The target is a tail fiber assembly protein from Pseudomonas, or possibly one domain of it.

Target sequence: MYFSVQTGGFYDPDMHGPFEPGNPACGIPSDAVEISREQWAELLAGNAAGQIITVKKGLPVLADPPPPTSDELMDQERRWRDGRLTQTDSVVTRHRDEQEDGAATTLTADQYSQLQAYRRALRAWPESGEFPLSQHRPPAPEWLSGLLA

Starting minibinder sequence: MSRMYYERLKRIYVGDLEELIRETENPESKKFLEQTLILAKRDIKDARGSVQTLSALLYTLYEMKKERPTKRIEEVMRRAKRSIPRLLQ

Predicted starting complex, target first:
């Protein structure tokens, strides 16, 4: 079995054909290095346990993940915020449709007001002085978790 | 990563892989599939595809196919093989 730094992938001649470095039609990248099945199993287990696979002297090894950069933390918090807005979009639309139909609404007026306030805090989260500290995310109304799919 | 690639990865990782784990009785194969699923869920959470995760999955499925081929093994292998070249482009 082989590992390629270039692709980050694992390759086996039984699956991909013989290893022919320098042949661009070869199914195994020419930079690939041979590893044992035991090494592959250790890398997979460590990766699943939260370690990363890195390269040392051309060989794959396990390492602890680096801490996220400031840019990565900001991107994570923007994605979380966008996901919460998307997740609550259907709740807002349902409430408005129910009001327009003159039907009994799923949310009370107070709950809808709380939802709108929460969504305003979410939209402003990237401009908050606490951004991107996830422990300071805008708090959701207690009842909201029971409505989200 | 494009939405098309994300939806393809989601079908492989969430739907096909979870079902395959449920059907798998061999303890070693089940362990490797479960470890691969952890990586796959992490890739989805980070909004990326990974040649590393898909190639580990393919190797595990290839070993399972040699022991006991099934339509599900073949189908998941085919989907994973289609996804790897697009991740390399």
């Amino acid at each position: 079995m082989y590992f390629s730094v270039q692709t980050g992938g694992f390759y086996d001649p039984d699956m991909h054909g013989p290893f022919e470095p320098g042949n661009p039609a070869c199914g195994i990248p020419s930079d690939a290095v041979e590893i044992s099945r035991e090494q592959w199993a250790e890398l997979l287990a460590g990766n699943a346990a939260g370690q990363i696979i890195t390269v040392k002297k051309g060989l794959p090894v396990l390492a602890d993940p680096p801490p996220p950069t400031s840019d990565e933390l900001m991107d994570q918090e923007r994605r979380w915020r966008d996901g919460r807005l998307t997740q609550t979009d259907s709740v807002v639309t349902r409430h408005r449709d129910e009001q327009e139909d003159g039907a009994a609404t799923t949310l009370t007026a107070d709950q809808y007001s709380q939802l709108q306030a929460y969504r305003r805090a979410l939209r402003a989260w990237p401009e908050s002085g606490e951004f991107p500290l996830s422990q300071h995310r805008p708090p959701a109304p207690e009842w909201l978790s029971g409505l989200l799919a | 990563m494009s939405r098309m690639y994300y939806e393809r990865l989601k079908r492989i990782y969430v739907g096909d892989l979870e079902e395959l784990i449920r059907e798998t009785e061999n303890p070693e194969s089940k362990k490797f599939l479960e470890q691969t699923l952890i990586l796959a869920k992490r890739d989805i959470k980070d909004a990326r595809g990974s040649v590393q995760t898909l190639s580990a999955l393919l190797y595990t499925l290839y070993e399972m196919k040699k022991e006991r081929p099934t339509k599900r093994i073949e189908e998941v292998m085919r989907r994973a093989k289609r996804s790897i070249p697009r991740l390399l482009q």

Every structure and binding outcome here is a computational prediction, and none comes from an assay.

## Candidate 1: positions 52 and 55

Q52->L + S55->H, both in binder helix 3, scores far below the starting design, which remains the incumbent. Originally, Q52 hydrogen-bonds to target N47 and rests against I53, while S55 lies against target G9 and F10 and bonds to the F10 backbone. The variant has no reliable pose. Leucine cannot make glutamine's hydrogen bond, and histidine may be too bulky so near the target's strand, but either could be responsible.

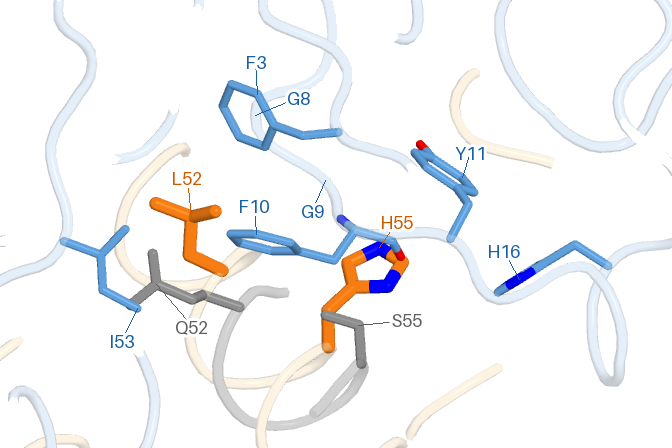
Q52->L + S55->H near target G9, F10 and I53, with old side chains in gray, new ones in orange and target residues in blue. The close-ups each come from a single predicted structure, whose polar contacts are dashed; the discussion ignores those that don't recur across predictions.

## Candidate 2: a hydroxyl and a charge reversal

A56->S + R82->E scores above the starting design and becomes the incumbent. In helix 3, A56 only grazes target F10, W40 and L44, whereas serine settles against W40 and hydrogen-bonds to it. Binder L39 also picks up target A48. Position 82, in helix 4, makes no lasting contact in either form. The new hydroxyl is a plausible explanation, though its effect cannot be separated from the charge reversal.

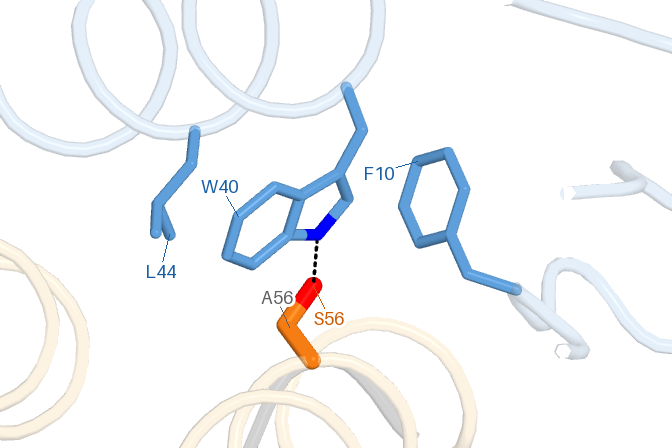
A56->S beside target F10, W40 and L44.

## Candidate 3: phenylalanine and glycine

R42->F + S56->G scores about level with the incumbent, which stays. Phenylalanine gives up the hydrogen bonds from R42, in helix 2, to the target backbone at N47 and A48, and glycine drops the bond to target W40. Binder Q52 also loses some packing, while binder R48 gains bonds to the backbone of target V5 and Q6. Either the lost bonds matter little or the new ones compensate.

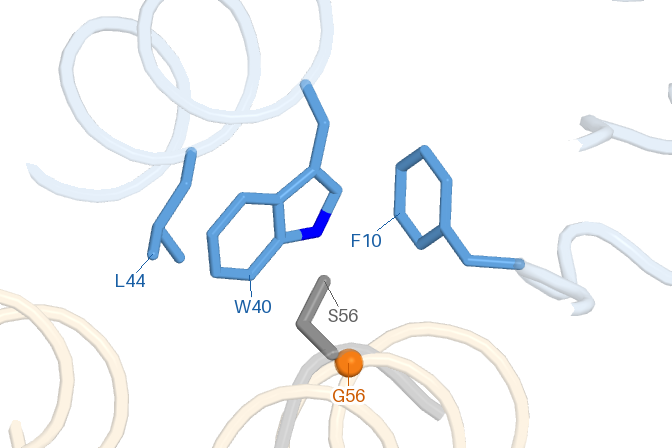
S56->G with target F10, W40 and L44.

## Candidate 4: branched side chains

With T36->I + S56->T + A80->V + E82->R, the design scores roughly the same as the incumbent and is not kept. I36 presses against target L44, which threonine only brushed. T56 contacts target W40 and L44 but lacks serine's hydrogen bond, and binder positions 80 and 82 stay off the interface. Elsewhere, binder L58 gains target M15 and binder Y59 loses target R37, so gains and losses may cancel.

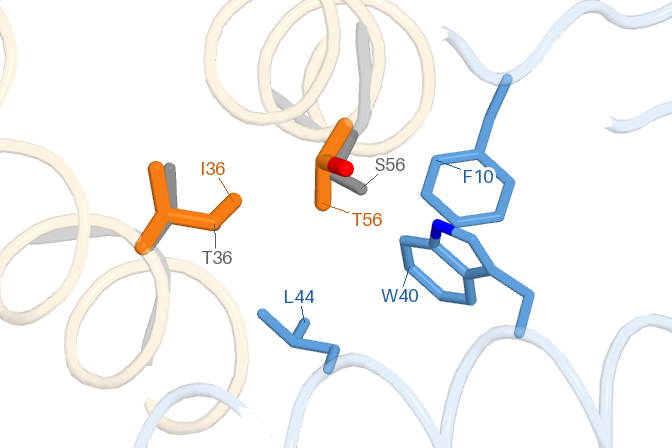
S56->T + T36->I among target F10, W40 and L44.

## Candidate 5: mostly helix 3

I38->V + S55->I + S56->L + Y59->R scores far below the incumbent. The model cannot place this binder with confidence. In the incumbent, I38 touches target A48, the serines bond to target F10 and W40, and Y59 spreads across target M1, D12, R37 and W40. Enlarging both serines could crowd the interface, and arginine would bring a positive charge near target R37, but no single cause is isolated.

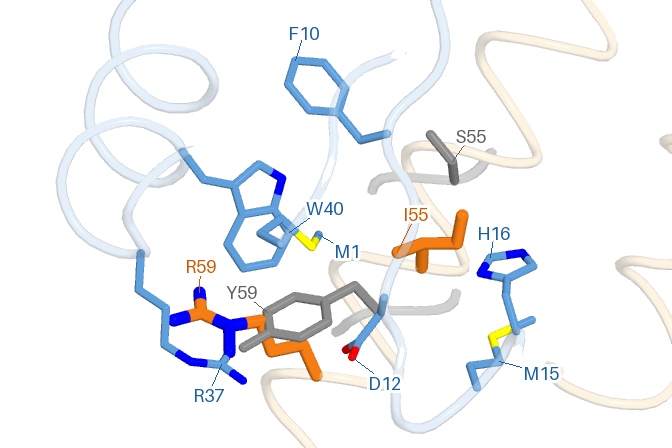
Y59->R + S55->I with target residues including F10, D12, R37 and W40.

## Candidate 6: an isoleucine and three glutamates

R11->E + T36->I + P85->E + R86->E scores above the incumbent, and all four substitutions carry forward. I36 again turns a glancing touch on target L44 into hydrophobic packing. None of the glutamates holds a target contact, and binder E63 now sits near the similarly charged target D12. Since T36->I also appeared in the level-scoring candidate 4, the contacts alone do not explain the gain. Altered overall charge, or removing a proline from helix 4, may contribute.

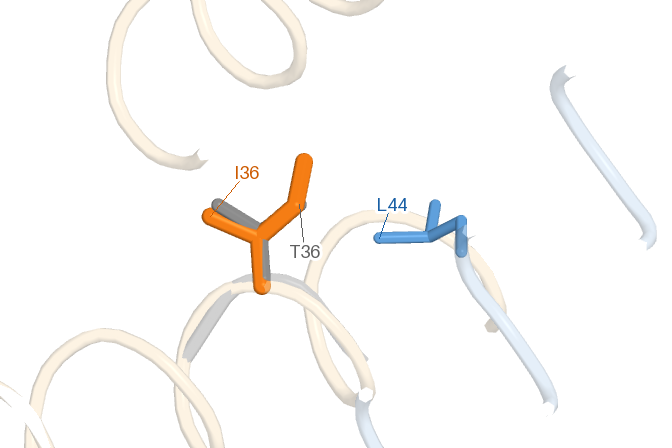
T36->I next to target L44.

## Candidate 7: trading leucine and glutamine

The exchange L39->Q + Q52->L scores far below the new incumbent. Before it, L39 rests on target N47 and A48, while Q52 bonds to target N47 and fits against G8, F10 and I53. Afterward the binder shifts: Q39 bonds to the backbone of target F10, and L52 meets target M1, F10 and W40. Binder S56 and Y59 lose their hydrogen bonds, suggesting that the original pair helps hold the helices in register.

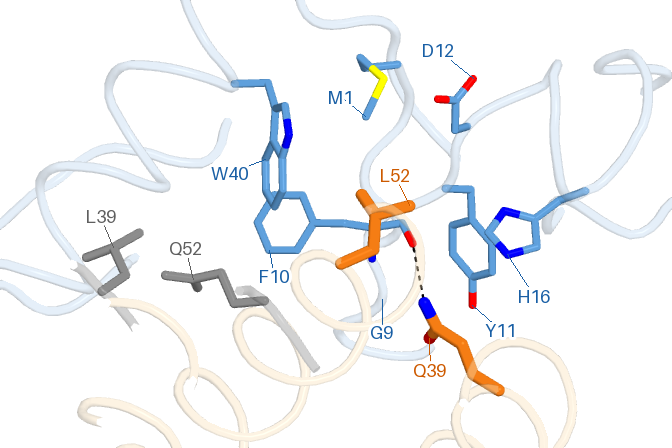
Q52->L + L39->Q near target M1, F10 and W40.

## Candidate 8: aromatics and asparagines

I36->Y + L39->N + R42->N + S55->F lands far below the incumbent. No dependable pose emerges. The substitutions alter helix 2's contacts with target L44, N47 and A48, along with helix 3's close approach to target G9 and F10. A ring at binder position 55 may simply not fit, as suspected for histidine, although the other changes could do their own damage.

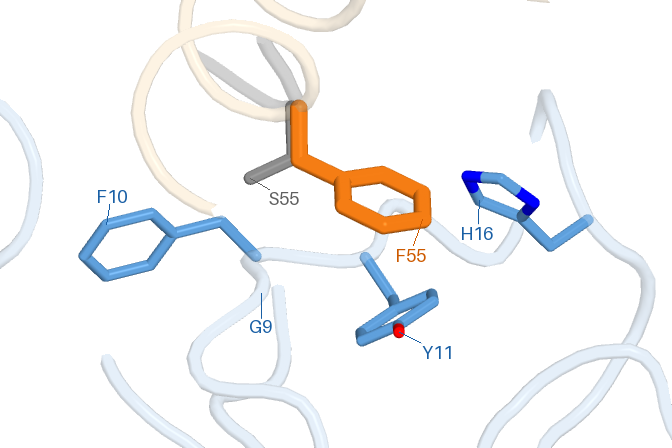
S55->F laid onto the earlier design's pose, beside target G9, F10, Y11 and H16.

## Candidate 9: reshaping hydrophobic contacts

F32->I + I38->A + L39->Y + L58->I scores below the incumbent. The F32 ring spans target R37, W40, A41 and L44, while isoleucine reaches only W40. The other positions hold or add contacts: A38 keeps target A48, Y39 adds target L44, and I58 sits more firmly on target M15. Losing the ring's broad coverage of the target helix is a reasonable suspect, though it is not tested alone.

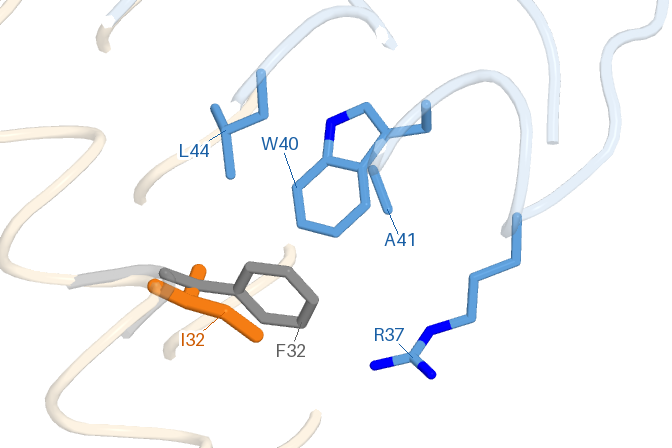
F32->I against target R37, W40, A41 and L44.

## Candidate 10: positions 56 and 63

Together, S56->I + E63->K score below the incumbent. Lysine removes the like-charge pairing with target D12 but finds no stable partner. I56 trades serine's bond to target W40 for contact with F10, and the binder moves. Its E28 loses a salt bridge to target R37, and its F32 slides from target R37 and W40 toward A48. Position 56 may have too little room for isoleucine in the original pose.

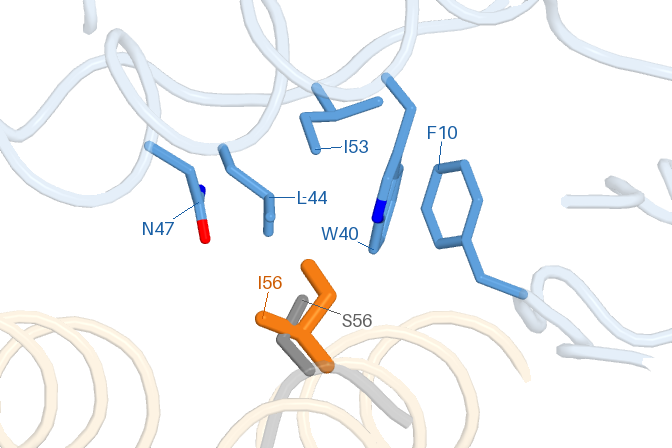
S56->I near target F10, W40 and L44, with the old binder laid onto the new pose.

## Candidate 11: two shorter side chains

R42->N + Y62->V comes in below the incumbent. Asparagine does not reach the target backbone at N47 and A48. Valine keeps target M15 but loses tyrosine's packing and backbone hydrogen bond at target D14, which instead forms a salt bridge with binder K66. Candidate 3 lost the R42 bonds without an evident cost, so suspicion leans toward the substitution at 62.

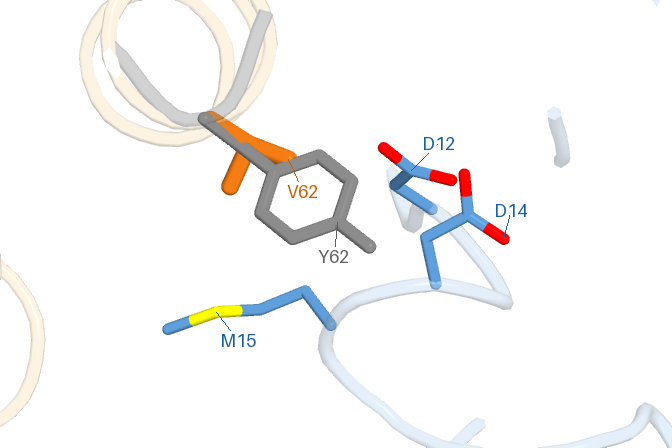
Y62->V beside target D12, D14 and M15.

## Candidate 12: aliphatic swaps and a lysine

F32->I + I38->L + V51->I + S55->K scores far below the incumbent. Its placement is too uncertain to read new contacts. The changes to I38 and V51, which touch target A48 and T7 respectively, are conservative. Likelier causes are removing the F32 ring and forcing a long, charged lysine into serine's place against target G9 and F10.

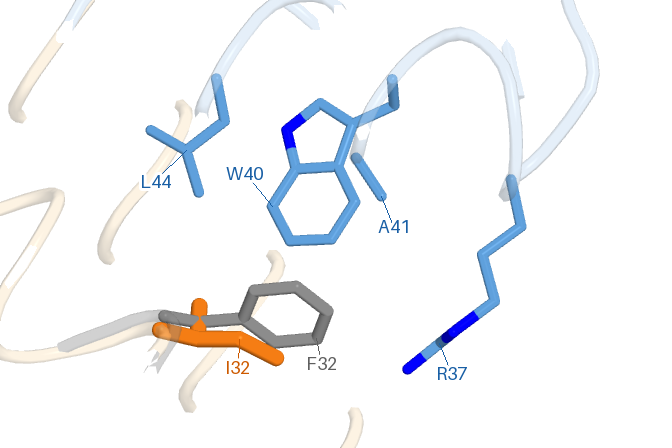
F32->I laid onto the earlier design's pose, with target R37, W40, A41 and L44.

## Candidate 13: positions 39 and 63

L39->I + E63->F scores on a par with the incumbent and is not adopted. Isoleucine preserves leucine's packing against target N47 and A48, as suits a side chain of similar size and chemistry. F63 removes the negative charge near target D12 but only skims R37, and binder Y59 loses its bond to that arginine. Relieving the apparent repulsion brings no net benefit here.

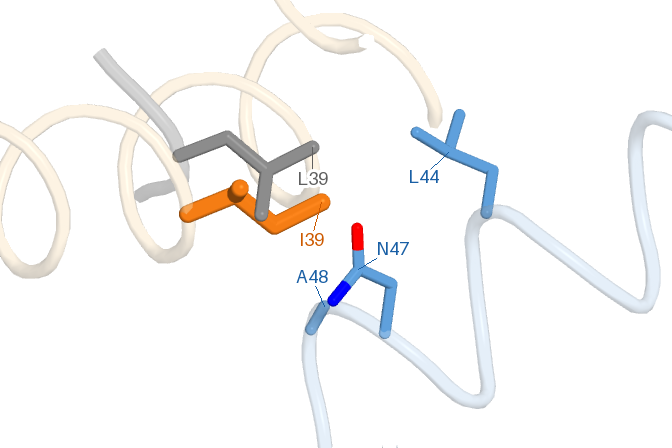
L39->I alongside target L44, N47 and A48.

## Candidate 14: across helices 2 and 3

R42->F + S55->I + L58->F + E63->K falls far below the incumbent. The prediction settles on no trustworthy arrangement. R42 and S55 both previously bonded to the target backbone, while L58 brushed target M15 and E63 lay near target D12. R42->F has been tolerated before, whereas every candidate so far with a bulky residue at 55 has lost its pose. Crowding there is plausible, with F58 and K63 possibly adding to the cost.

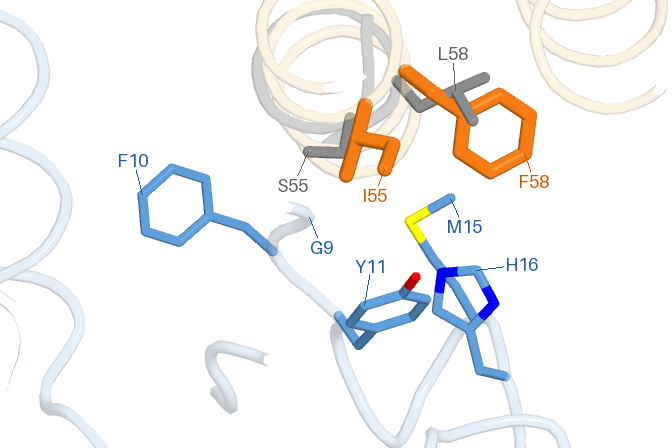
S55->I + L58->F laid onto the earlier design's pose, near target G9, F10 and M15.

## Candidate 15: asparagine and proline

With L39->N + M77->P, the design scores far below the incumbent. Again there is no reliable complex to inspect. Asparagine puts a polar group where leucine lay against target N47 and A48. M77 has only slight contact with target M15, but proline could disrupt helix 4, so the trouble may lie in the interface, the binder's fold or both.

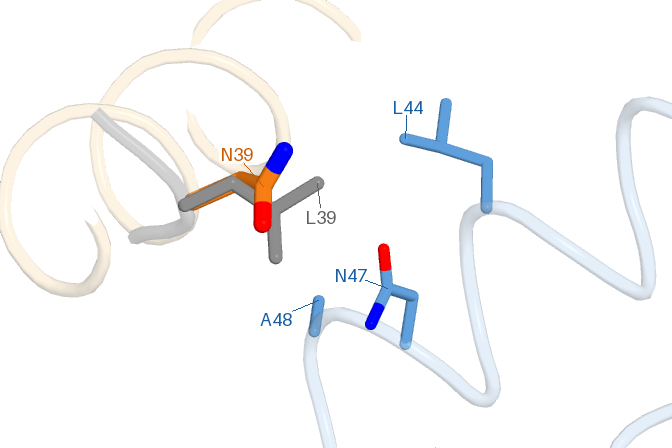
L39->N laid onto the earlier design's pose, by target L44, N47 and A48.

## Candidate 16: aspartate and threonine

R42->D + S55->T scores about even with the incumbent, which holds its place. Threonine reproduces serine's packing on target G9 and F10 and its hydrogen bond to the F10 backbone. An extra methyl group therefore seems acceptable when the hydroxyl remains. D42 makes no persistent contact, further evidence that arginine's bonds are dispensable.

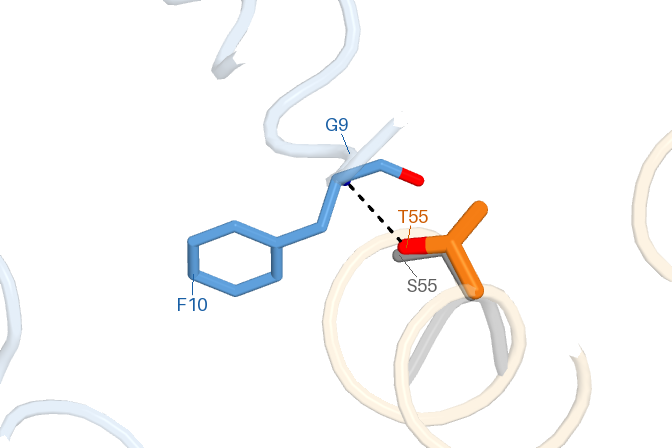
S55->T against target G9 and F10.

## Candidate 17: helices 1 and 2

Y13->E + V14->S + E19->A + K31->E scores much like the incumbent and is set aside. The first three positions belong to binder helix 1 and the fourth to helix 2. None engages the target consistently before or after, which probably explains why such different chemistry has so little effect.

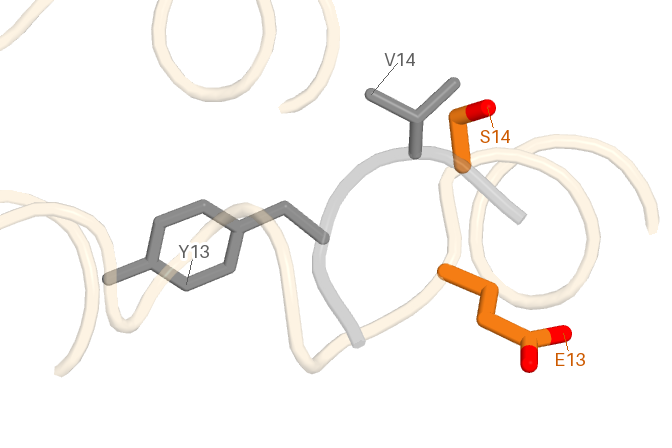
Y13->E + V14->S with the old binder laid onto the new pose and no target residue close enough to draw.

## Candidate 18: both interface tyrosines

V51->I + Y59->I + Y62->H + L88->M roughly ties the incumbent, which is retained. I59 keeps target M1 and W40 and exchanges D12 and R37 for F10 and Y11, apparently a workable hydrophobic alternative. H62 keeps only target M15, so losing D14 cannot by itself explain candidate 11. I51 holds target T7 as M88 loosens from it, and new contacts from binder R48 to target V5, Q6 and T7 may offset the losses.

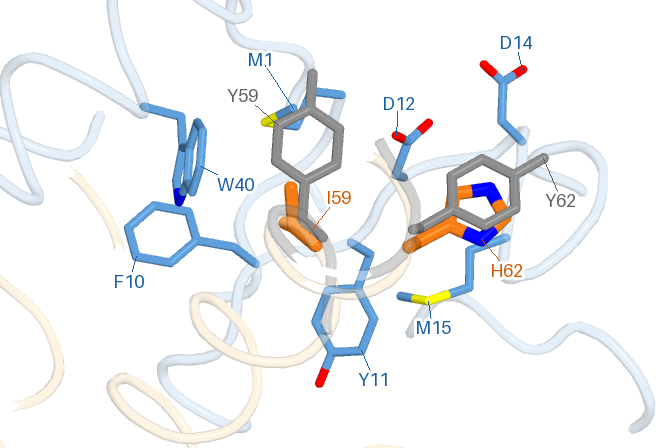
Y59->I + Y62->H among target M1, F10, Y11, M15 and W40.

## Candidate 19: positions 38 and 42

I38->T + R42->H scores about level with the incumbent and does not replace it. Threonine still rests on target A48, while histidine loses arginine's bonds to the target backbone. Binder K45 gains a salt bridge to target E72, and binder R48 bonds to the backbone of target V5. This end of helix 2 appears permissive, perhaps helped by those neighbors.

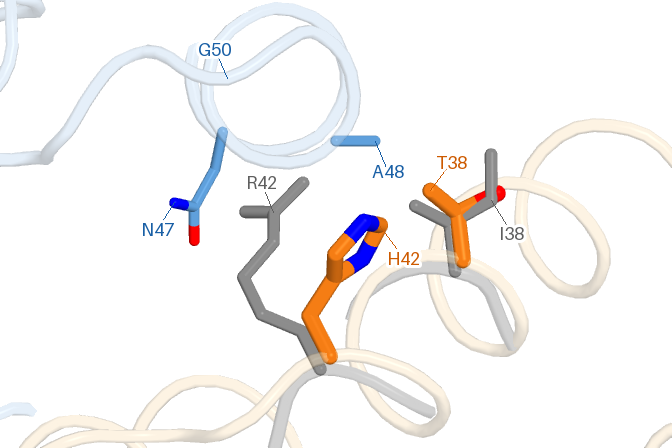
R42->H + I38->T near target N47, A48 and G50.

## What the predictions favor

The best design is candidate 6, which scores far above the start and carries R11->E + T36->I + A56->S + R82->E + P85->E + R86->E. Its interface is predicted with confidence.

Final sequence: MSRMYYERLKEIYVGDLEELIRETENPESKKFLEQILILAKRDIKDARGSVQTLSSLLYTLYEMKKERPTKRIEEVMRRAKESIEELLQ

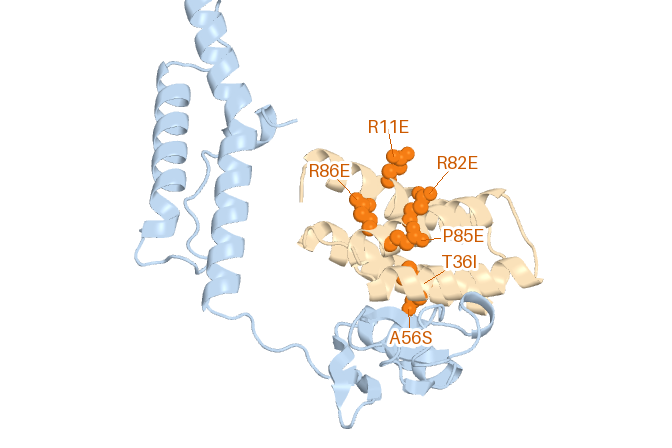
The final complex, with the target in pale blue, the binder in pale orange and side chains that differ from the start as orange spheres.

Because substitutions always came in groups, the preferences at individual positions are inferences. On binder helix 2, the predictions favor a largely hydrophobic face against the target helix from R37 to A48: a broad aromatic ring at 32, isoleucine at 36, and leucine or isoleucine at 39. Binder Q35 adds packing, and binder E28 pairs with target R37. Positions 38 and 42 accept more variety.

On binder helix 3, close fit seems to matter most. The predictions favor glutamine at 52 to bond with target N47, and serine or threonine at 55 to reach the backbone of target F10. Position 56, beside target W40, suits a small residue, with serine retained and glycine or threonine tolerated. Tyrosine or isoleucine serves at 59, and tyrosine or histidine at 62. The best design also has added glutamates away from the interface, though their role is unresolved.

For predicted binding, the changes to avoid in the binder are bulky side chains at 55 or 56, leucine at 52, polar amides at 39, replacing the rings at 32 or 62 with smaller branched side chains, and probably proline at 77.